Mutating a nanobody against a nuclear transport factor 2 family protein

The target is a nuclear transport factor 2 family protein from Actinomycetota.

Target sequence: MNPRRLTYTSALERWDRDGIVDALSEDVVIHVAVHDGAMPGKDIARFLFGVLAEELGPMHVTDEIMEDHKAVVLFETSIGEHTAQGLNVMTLDPAGAITELTVFFRPLESLQRIADVIGARMAARFGPAPP

Starting nanobody, numbered sequentially along the chain: DVQLVESGGGLVQPGGSLRLSCAASESISNIRVIAWYRQGPGEQRELVAVIDNKGNTLYADSVKGRFTISRDNAKNMVYLLMSNLRPEDTAVYYCNRSSSGPWGQGTQVTVSS

In silico complex, binder last:
Amino acid sequence: MNPRRLTYTSALERWDRDGIVDALSEDVVIHVAVHDGAMPGKDIARFLFGVLAEELGPMHVTDEIMEDHKAVVLFETSIGEHTAQGLNVMTLDPAGAITELTVFFRPLESLQRIADVIGARMAARFGPAPP
Amino acid sequence: DVQLVESGGGLVQPGGSLRLSCAASESISNIRVIAWYRQGPGEQRELVAVIDNKGNTLYADSVKGRFTISRDNAKNMVYLLMSNLRPEDTAVYYCNRSSSGPWGQGTQVTVSS
Repeated sequence: MNPRRLTYTSALERWDRDGIVDALSEDVVIHVAVHDGAMPGKDIARFLFGVLAEELGPMHVTDEIMEDHKAVVLFETSIGEHTAQGLNVMTLDPAGAITELTVFFRPLESLQRIADVIGARMAARFGPAPP
Repeated sequence: DVQLVESGGGLVQPGGSLRLSCAASESISNIRVIAWYRQGPGEQRELVAVIDNKGNTLYADSVKGRFTISRDNAKNMVYLLMSNLRPEDTAVYYCNRSSSGPWGQGTQVTVSS
């Protein structure tokens, strides 16, 4: 088996939070699947991936597609008894660090469960911006 | 390397307001993420608020609804507007583009009853 091209992908499959965060640029922005706000910065990313590692089941990467400064990782996981398929779309800087990461999940039932569980923990730690 | 210098701290009464400023030595339009952190007496430094170059913001739970981060790229400034200040907001406040440092001198905010 060939090693994966991105260190992010290898770390994700192991739920290695430190490895995941190390693959991100200092100015990373994450667009989560469950609301339309963006999450800027590594500090927020570190917390998010910690919550994900605690709440989601084993990660199984099914595909990785790379072209120039873009990468897409497809994976399977679960939340409680709900299986989920997920997708990360990433933009890379010239050093290969991830500067933008967009998260998608399916099916709707699993996405809703992720929104309920993960969203509650994120909102408790980080509130919405004032209007 | 962009230098970030904090200012605007001071002594305020509970319920008062302050606006902290973070002045950059060069254009911040190329700096995607800037954040405010604080460190109270005997405490670890904590993230307070973050803003990106598109205006997306997030706040620590302890300050949500009371603090507002903003940026003015034309003036190379990032601000933290603090309202309804509480004694537990007493800390040295730092702005930084990196979560790991290096850190500036910071600006002291003291909320005294």

All structures and binding outcomes here are computed predictions, and none has been measured in an assay.

Trial 1. Applied to the starting nanobody, K54N is predicted to disfavor binding strongly. The variant cannot be placed reliably on the target. Yet Lys54, in the binder's CDR2, has no consistent target contact to lose, so the contacts do not explain the result. The starting design remains the parent sequence.

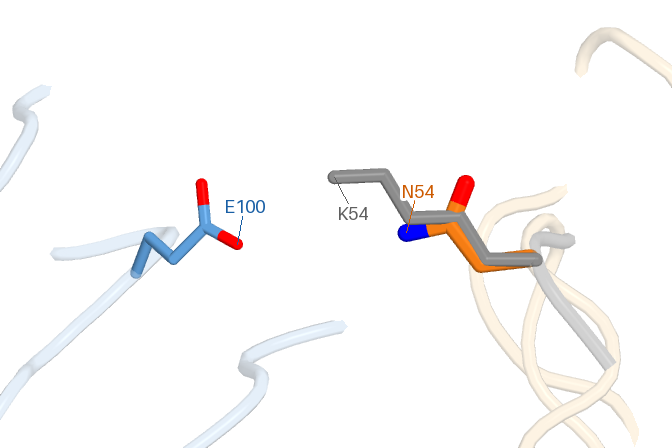
K54N overlaid on the parent pose near target Glu100, with the old side chain gray, the new one orange and target residues blue. Each close-up shows one of several predicted models, with close polar atoms joined by dashes; the text goes by what most predictions agree on, which may be fewer bonds.

Trial 2. If we introduce I34L in CDR1 with N53D, N56G and L58M in CDR2, we see much tighter predicted binding. Binder Leu58 lay against target Ile44, whereas the longer, flexible Met58 also reaches Met39, Pro40 and Phe126, a nonpolar patch suited to it. Binder Gly56 gives up the asparagine's contact with target Ala38 and only grazes Pro40. Positions 34 and 53 make no consistent contact before or after. Elsewhere, binder Arg32 and Val33 gain backbone hydrogen bonds to target Asp27, and Arg32 now meets Val29. No mutation can be credited alone, and all four enter the parent sequence.

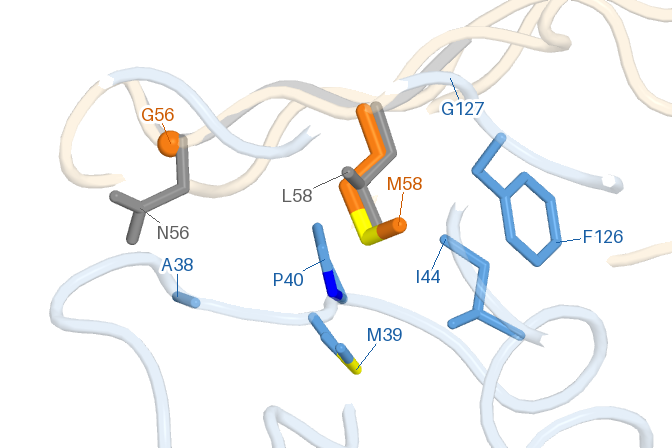
L58M and N56G with target Ala38, Met39, Pro40, Ile44 and Phe126.

Trial 3. Introduce I31Y, V50G, R97N and S100Y, and the result is a steep decline in predicted binding, with no dependable pose. In the parent, CDR3 Arg97 forms a salt bridge with target Asp27, which neutral asparagine cannot do. CDR2 Val50 rests against target Pro40, and glycine removes that side chain. The tyrosines add bulk where Ile31 and Ser100 only brush target Asp27 and Glu26, respectively. Any of these changes could be responsible, and none is kept.

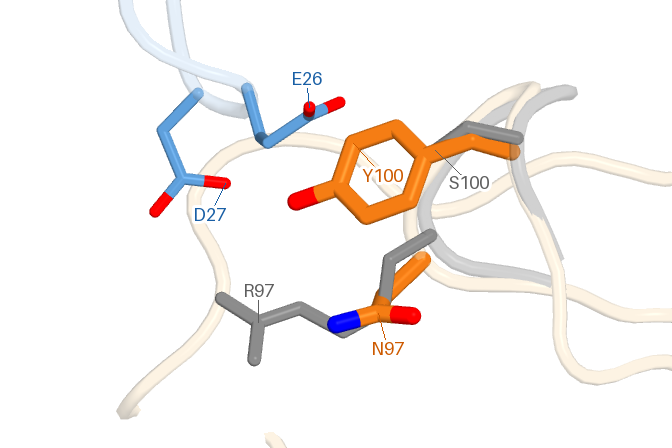
S100Y and R97N overlaid on the parent pose beside target Glu26 and Asp27.

Trial 4. Variant D52M behaves as a severely compromised binder in the prediction. In the parent, CDR2 Asp52 lies against target Pro40. Methionine might seem a good partner for a proline ring, but the variant has no reliable placement. The short, charged aspartate may fit the space better or help shape its own loop, so it stays.

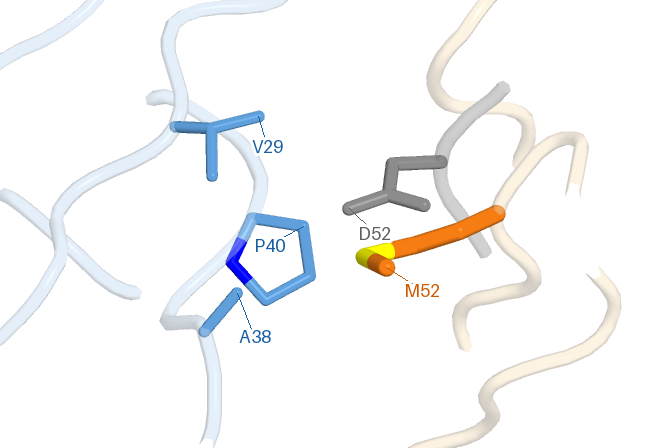
D52M near target Val29, Ala38 and Pro40.

Trial 5. The predicted effect of I31A, D52N, R97A and S98Y on target engagement is a large reduction, leaving the pose uncertain. In CDR3, alanine removes the charge that pairs Arg97 with target Asp27, and bulky tyrosine replaces the Ser98 that hydrogen-bonds to target Glu26. Binder position 52 loses its charge beside target Pro40, while position 31 shrinks beside target Asp27. The effects cannot be separated, and the parent sequence stands.

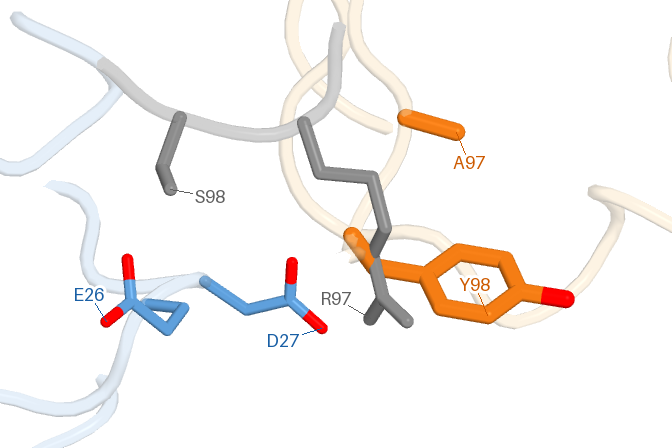
S98Y and R97A superimposed on the parent pose with target Glu26 and Asp27.

Trial 6. The R32K variant is predicted to be a far weaker binder than the parent sequence, with no trustworthy pose. CDR1 Arg32 lies against target Asp27 and Val29 and makes a backbone hydrogen bond to Asp27. It also hydrogen-bonds to the backbone of target Thr99 and forms a salt bridge with target Glu100. Lysine keeps the charge, but probably cannot serve both strand residues as arginine's broad guanidinium group does. Arg32 is retained.

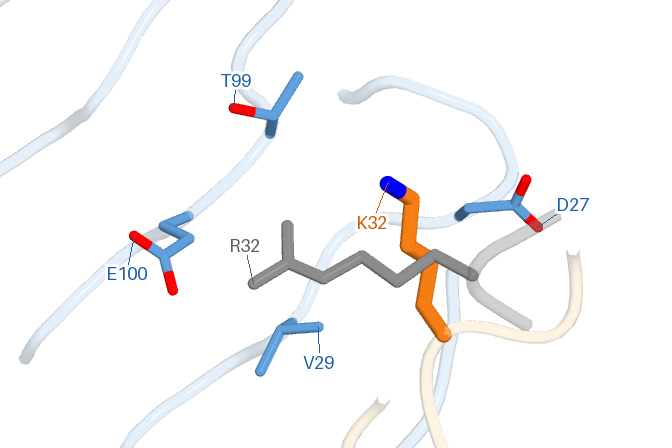
R32K with target Asp27, Val29, Thr99 and Glu100.

Trial 7. Applied to the parent sequence, R32F, I51L, D52S and G56E are predicted to disfavor binding heavily, and no pose is reliable. A phenylalanine side chain cannot reproduce the bonds from Arg32 to target Thr99 and Glu100. In CDR2, Ile51 has no consistent contact, while Asp52 and Gly56 both border target Pro40. Given trial 6, losing the arginine may be sufficient, though the other mutations could contribute. All four are discarded.

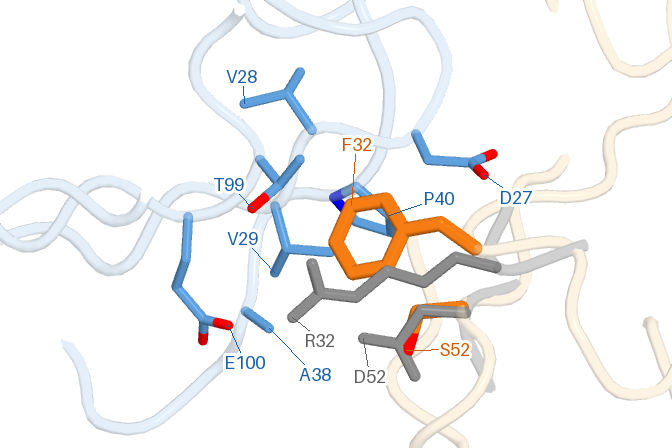
R32F and D52S overlaid on the parent pose near target Asp27, Val29, Pro40, Thr99 and Glu100.

Trial 8. If we introduce V33R, we see much looser predicted binding. CDR1 Val33 nestles against target Asp27, Pro40 and Gly41, and makes a backbone hydrogen bond to Asp27. Although that acid might attract arginine, the variant finds no convincing placement. The site probably has room only for a compact side chain, and valine stays.

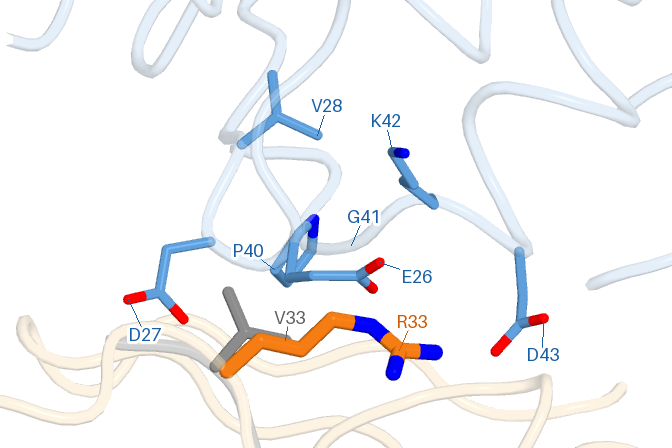
V33R superimposed on the parent pose among target Asp27, Pro40 and Gly41.

Trial 9. Introduce V33F, M58L, S98Q and S100T, and what follows is a sharp fall in predicted binding, without a settled pose. Phenylalanine keeps position 33 nonpolar but may crowd target Pro40 and Gly41. Position 58 returns to leucine, which in the starting design reached only target Ile44. Both CDR3 serines grow beside target Glu26, possibly disturbing the hydrogen bond from Ser98. Crowding at 33 would agree with trial 8, but is not isolated here. The parent sequence is unchanged.

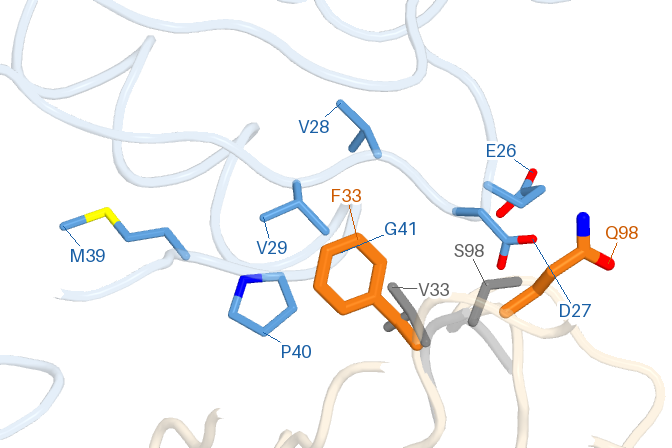
V33F and S98Q overlaid on the parent pose with target Glu26, Asp27, Pro40 and Gly41.

Trial 10. Variant S100D is predicted to behave as a greatly improved binder. CDR3 Ser100 only skimmed target Glu26, whereas Asp100 forms salt bridges with Lys42 and Arg46, one turn apart on a target helix. Binder Ser99 also gains a backbone hydrogen bond to target Asp43, and binder Val50 now touches target Ile44. Pairing the carboxylate with these basic residues probably anchors CDR3 against the helix. S100D joins the parent sequence.

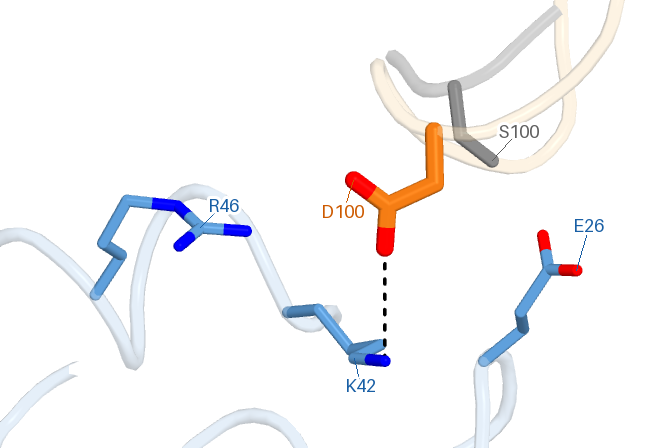
S100D with target Glu26, Lys42 and Arg46.

Trial 11. The effect of I31L, G56E, S98R and D100A on predicted engagement is a large loss, with no credible pose. Alanine cannot keep the salt bridges from binder Asp100 to target Lys42 and Arg46. Arginine at 98 could in principle pair with target Glu26, but is much larger than the serine that bonds there. Binder positions 31 and 56 had only glancing contacts with target Asp27 and Pro40, respectively. The lost charge is a plausible cause, though not a proven one, and the set is dropped.

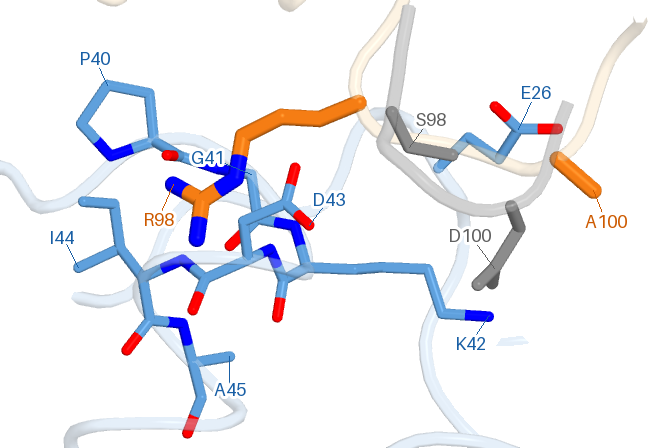
D100A and S98R overlaid on the parent pose near target Glu26, Lys42 and Asp43.

Trial 12. The variant carrying I31S, R32F, M58S and S99T is a much weaker predicted binder than the parent sequence, and its placement is uncertain. It again sacrifices the polar network of binder Arg32, next to the lightly engaged Ile31. Serine at 58 is too small to cover the methionine's nonpolar patch, and threonine adds a branch where Ser99 hydrogen-bonds to target Asp43. With several likely costs combined, none can be singled out, and no mutation carries forward.

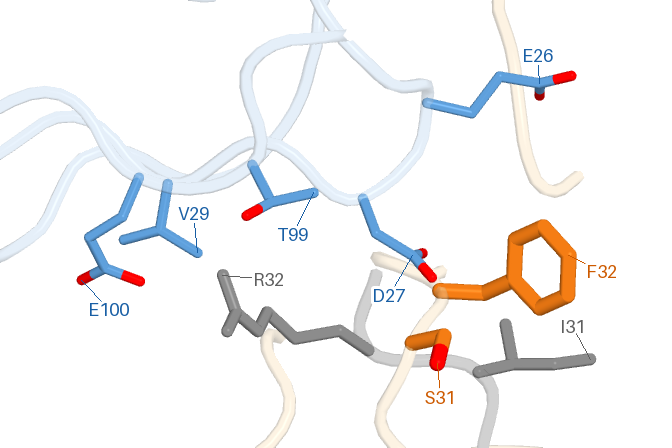
R32F and I31S superimposed on the parent pose beside target Asp27, Val29, Thr99 and Glu100.

Trial 13. Applied together, V33K, G56F, M58I and D100E strongly disfavor predicted binding and leave no dependable pose. Lysine is another large replacement for binder Val33, and phenylalanine adds a ring where Gly56 grazes target Pro40. Branched isoleucine may lack the reach of Met58. Glutamate preserves the charge facing target Lys42 and Arg46, but in this company its own effect is unknown. The parent sequence is retained.

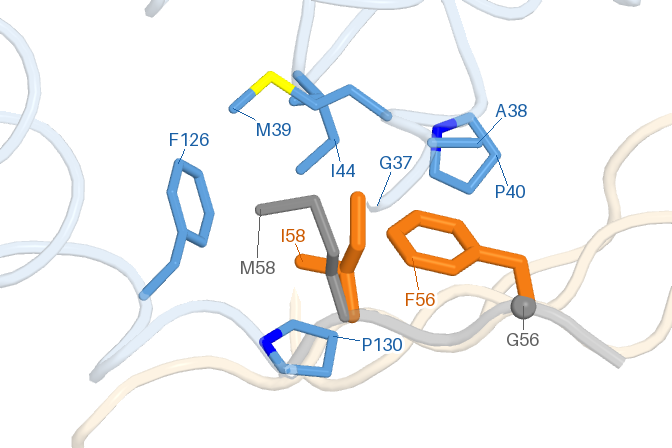
M58I and G56F overlaid on the parent pose with target Met39, Pro40, Ile44 and Phe126.

Trial 14. If we introduce R32P, D52G, G56K and S99G, we see far looser predicted binding and no reliable placement. Proline removes the guanidinium group at 32 and constrains the CDR1 backbone. The glycines strip away side chains that meet target Pro40 and Asp43, and may loosen their loops, while lysine adds bulk and charge near Pro40. The individual contributions are unresolved, and all four are set aside.

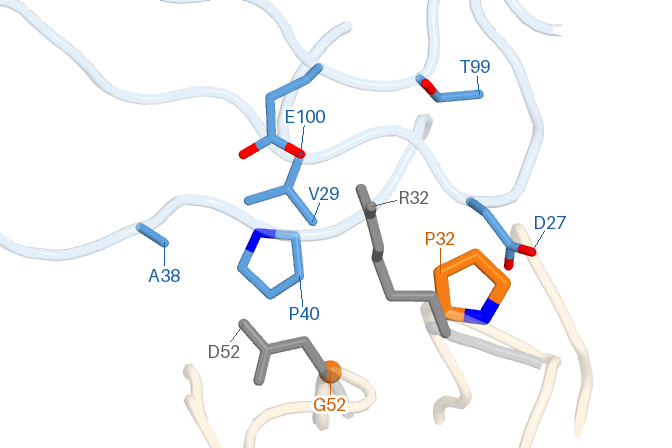
R32P and D52G superimposed on the parent pose near target Asp27, Pro40, Thr99 and Glu100.

Trial 15. Introduce V50I, and the result is a decline in predicted binding. Like the valine, CDR2 Ile50 sits against target Pro40 and Ile44, so the contacts do not explain the difference. The extra methylene may strain an already filled space. Val50 is kept.

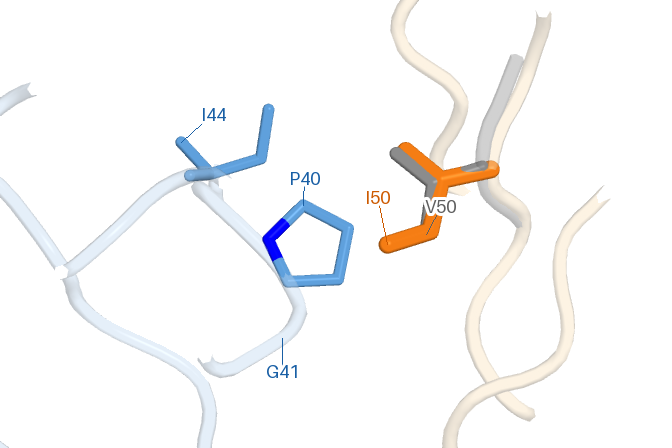
V50I with target Pro40, Gly41 and Ile44.

The best design is that of trial 10, which carries I34L, N53D, N56G, L58M and S100D. Its interface is modelled with confidence, and it is predicted to bind far better than the starting nanobody.

Final sequence: DVQLVESGGGLVQPGGSLRLSCAASESISNIRVLAWYRQGPGEQRELVAVIDDKGGTMYADSVKGRFTISRDNAKNMVYLLMSNLRPEDTAVYYCNRSSDGPWGQGTQVTVSS

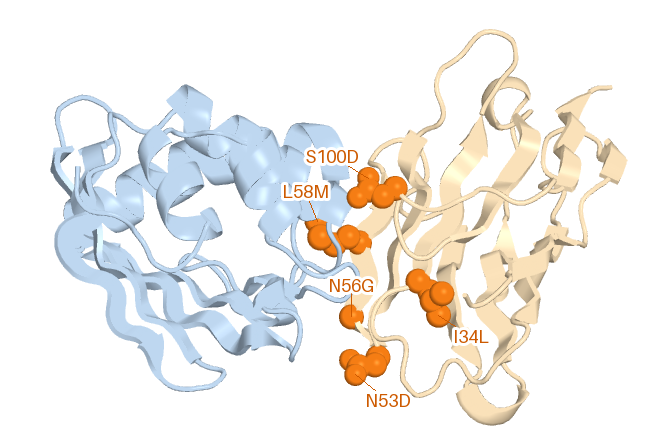
The final complex, with the target pale blue, the binder pale orange and side chains that differ from the start as orange spheres.

Against this target, the predictions favor matched charges around a closely fitted nonpolar patch. Binder Arg32 spans target Asp27, Val29, Thr99 and Glu100, and Asp100 pairs with target Lys42 and Arg46. Single mutations support both choices. Arg97 opposite target Asp27, and small hydroxyl side chains at 98 and 99 opposite target Glu26 and Asp43, complete the CDR3 contacts, although these were only changed in groups.

Around target Pro40 and Ile44, the favored binder residues are compact valines at 33 and 50, aspartate at 52, and a methionine at 58 that extends to target Phe126, this last choice never tested alone. The framework also takes part, with Tyr37 bonding to target Asp43, Leu47 meeting Ile44, and Asp61 and Lys64 bonding to the target backbone at Arg125 and Pro128, respectively.

The predictions argue against enlarging binder positions 33, 50 or 52, against replacing Arg32 even with lysine, and against assuming that a residue without consistent contacts, such as Lys54, is free to change.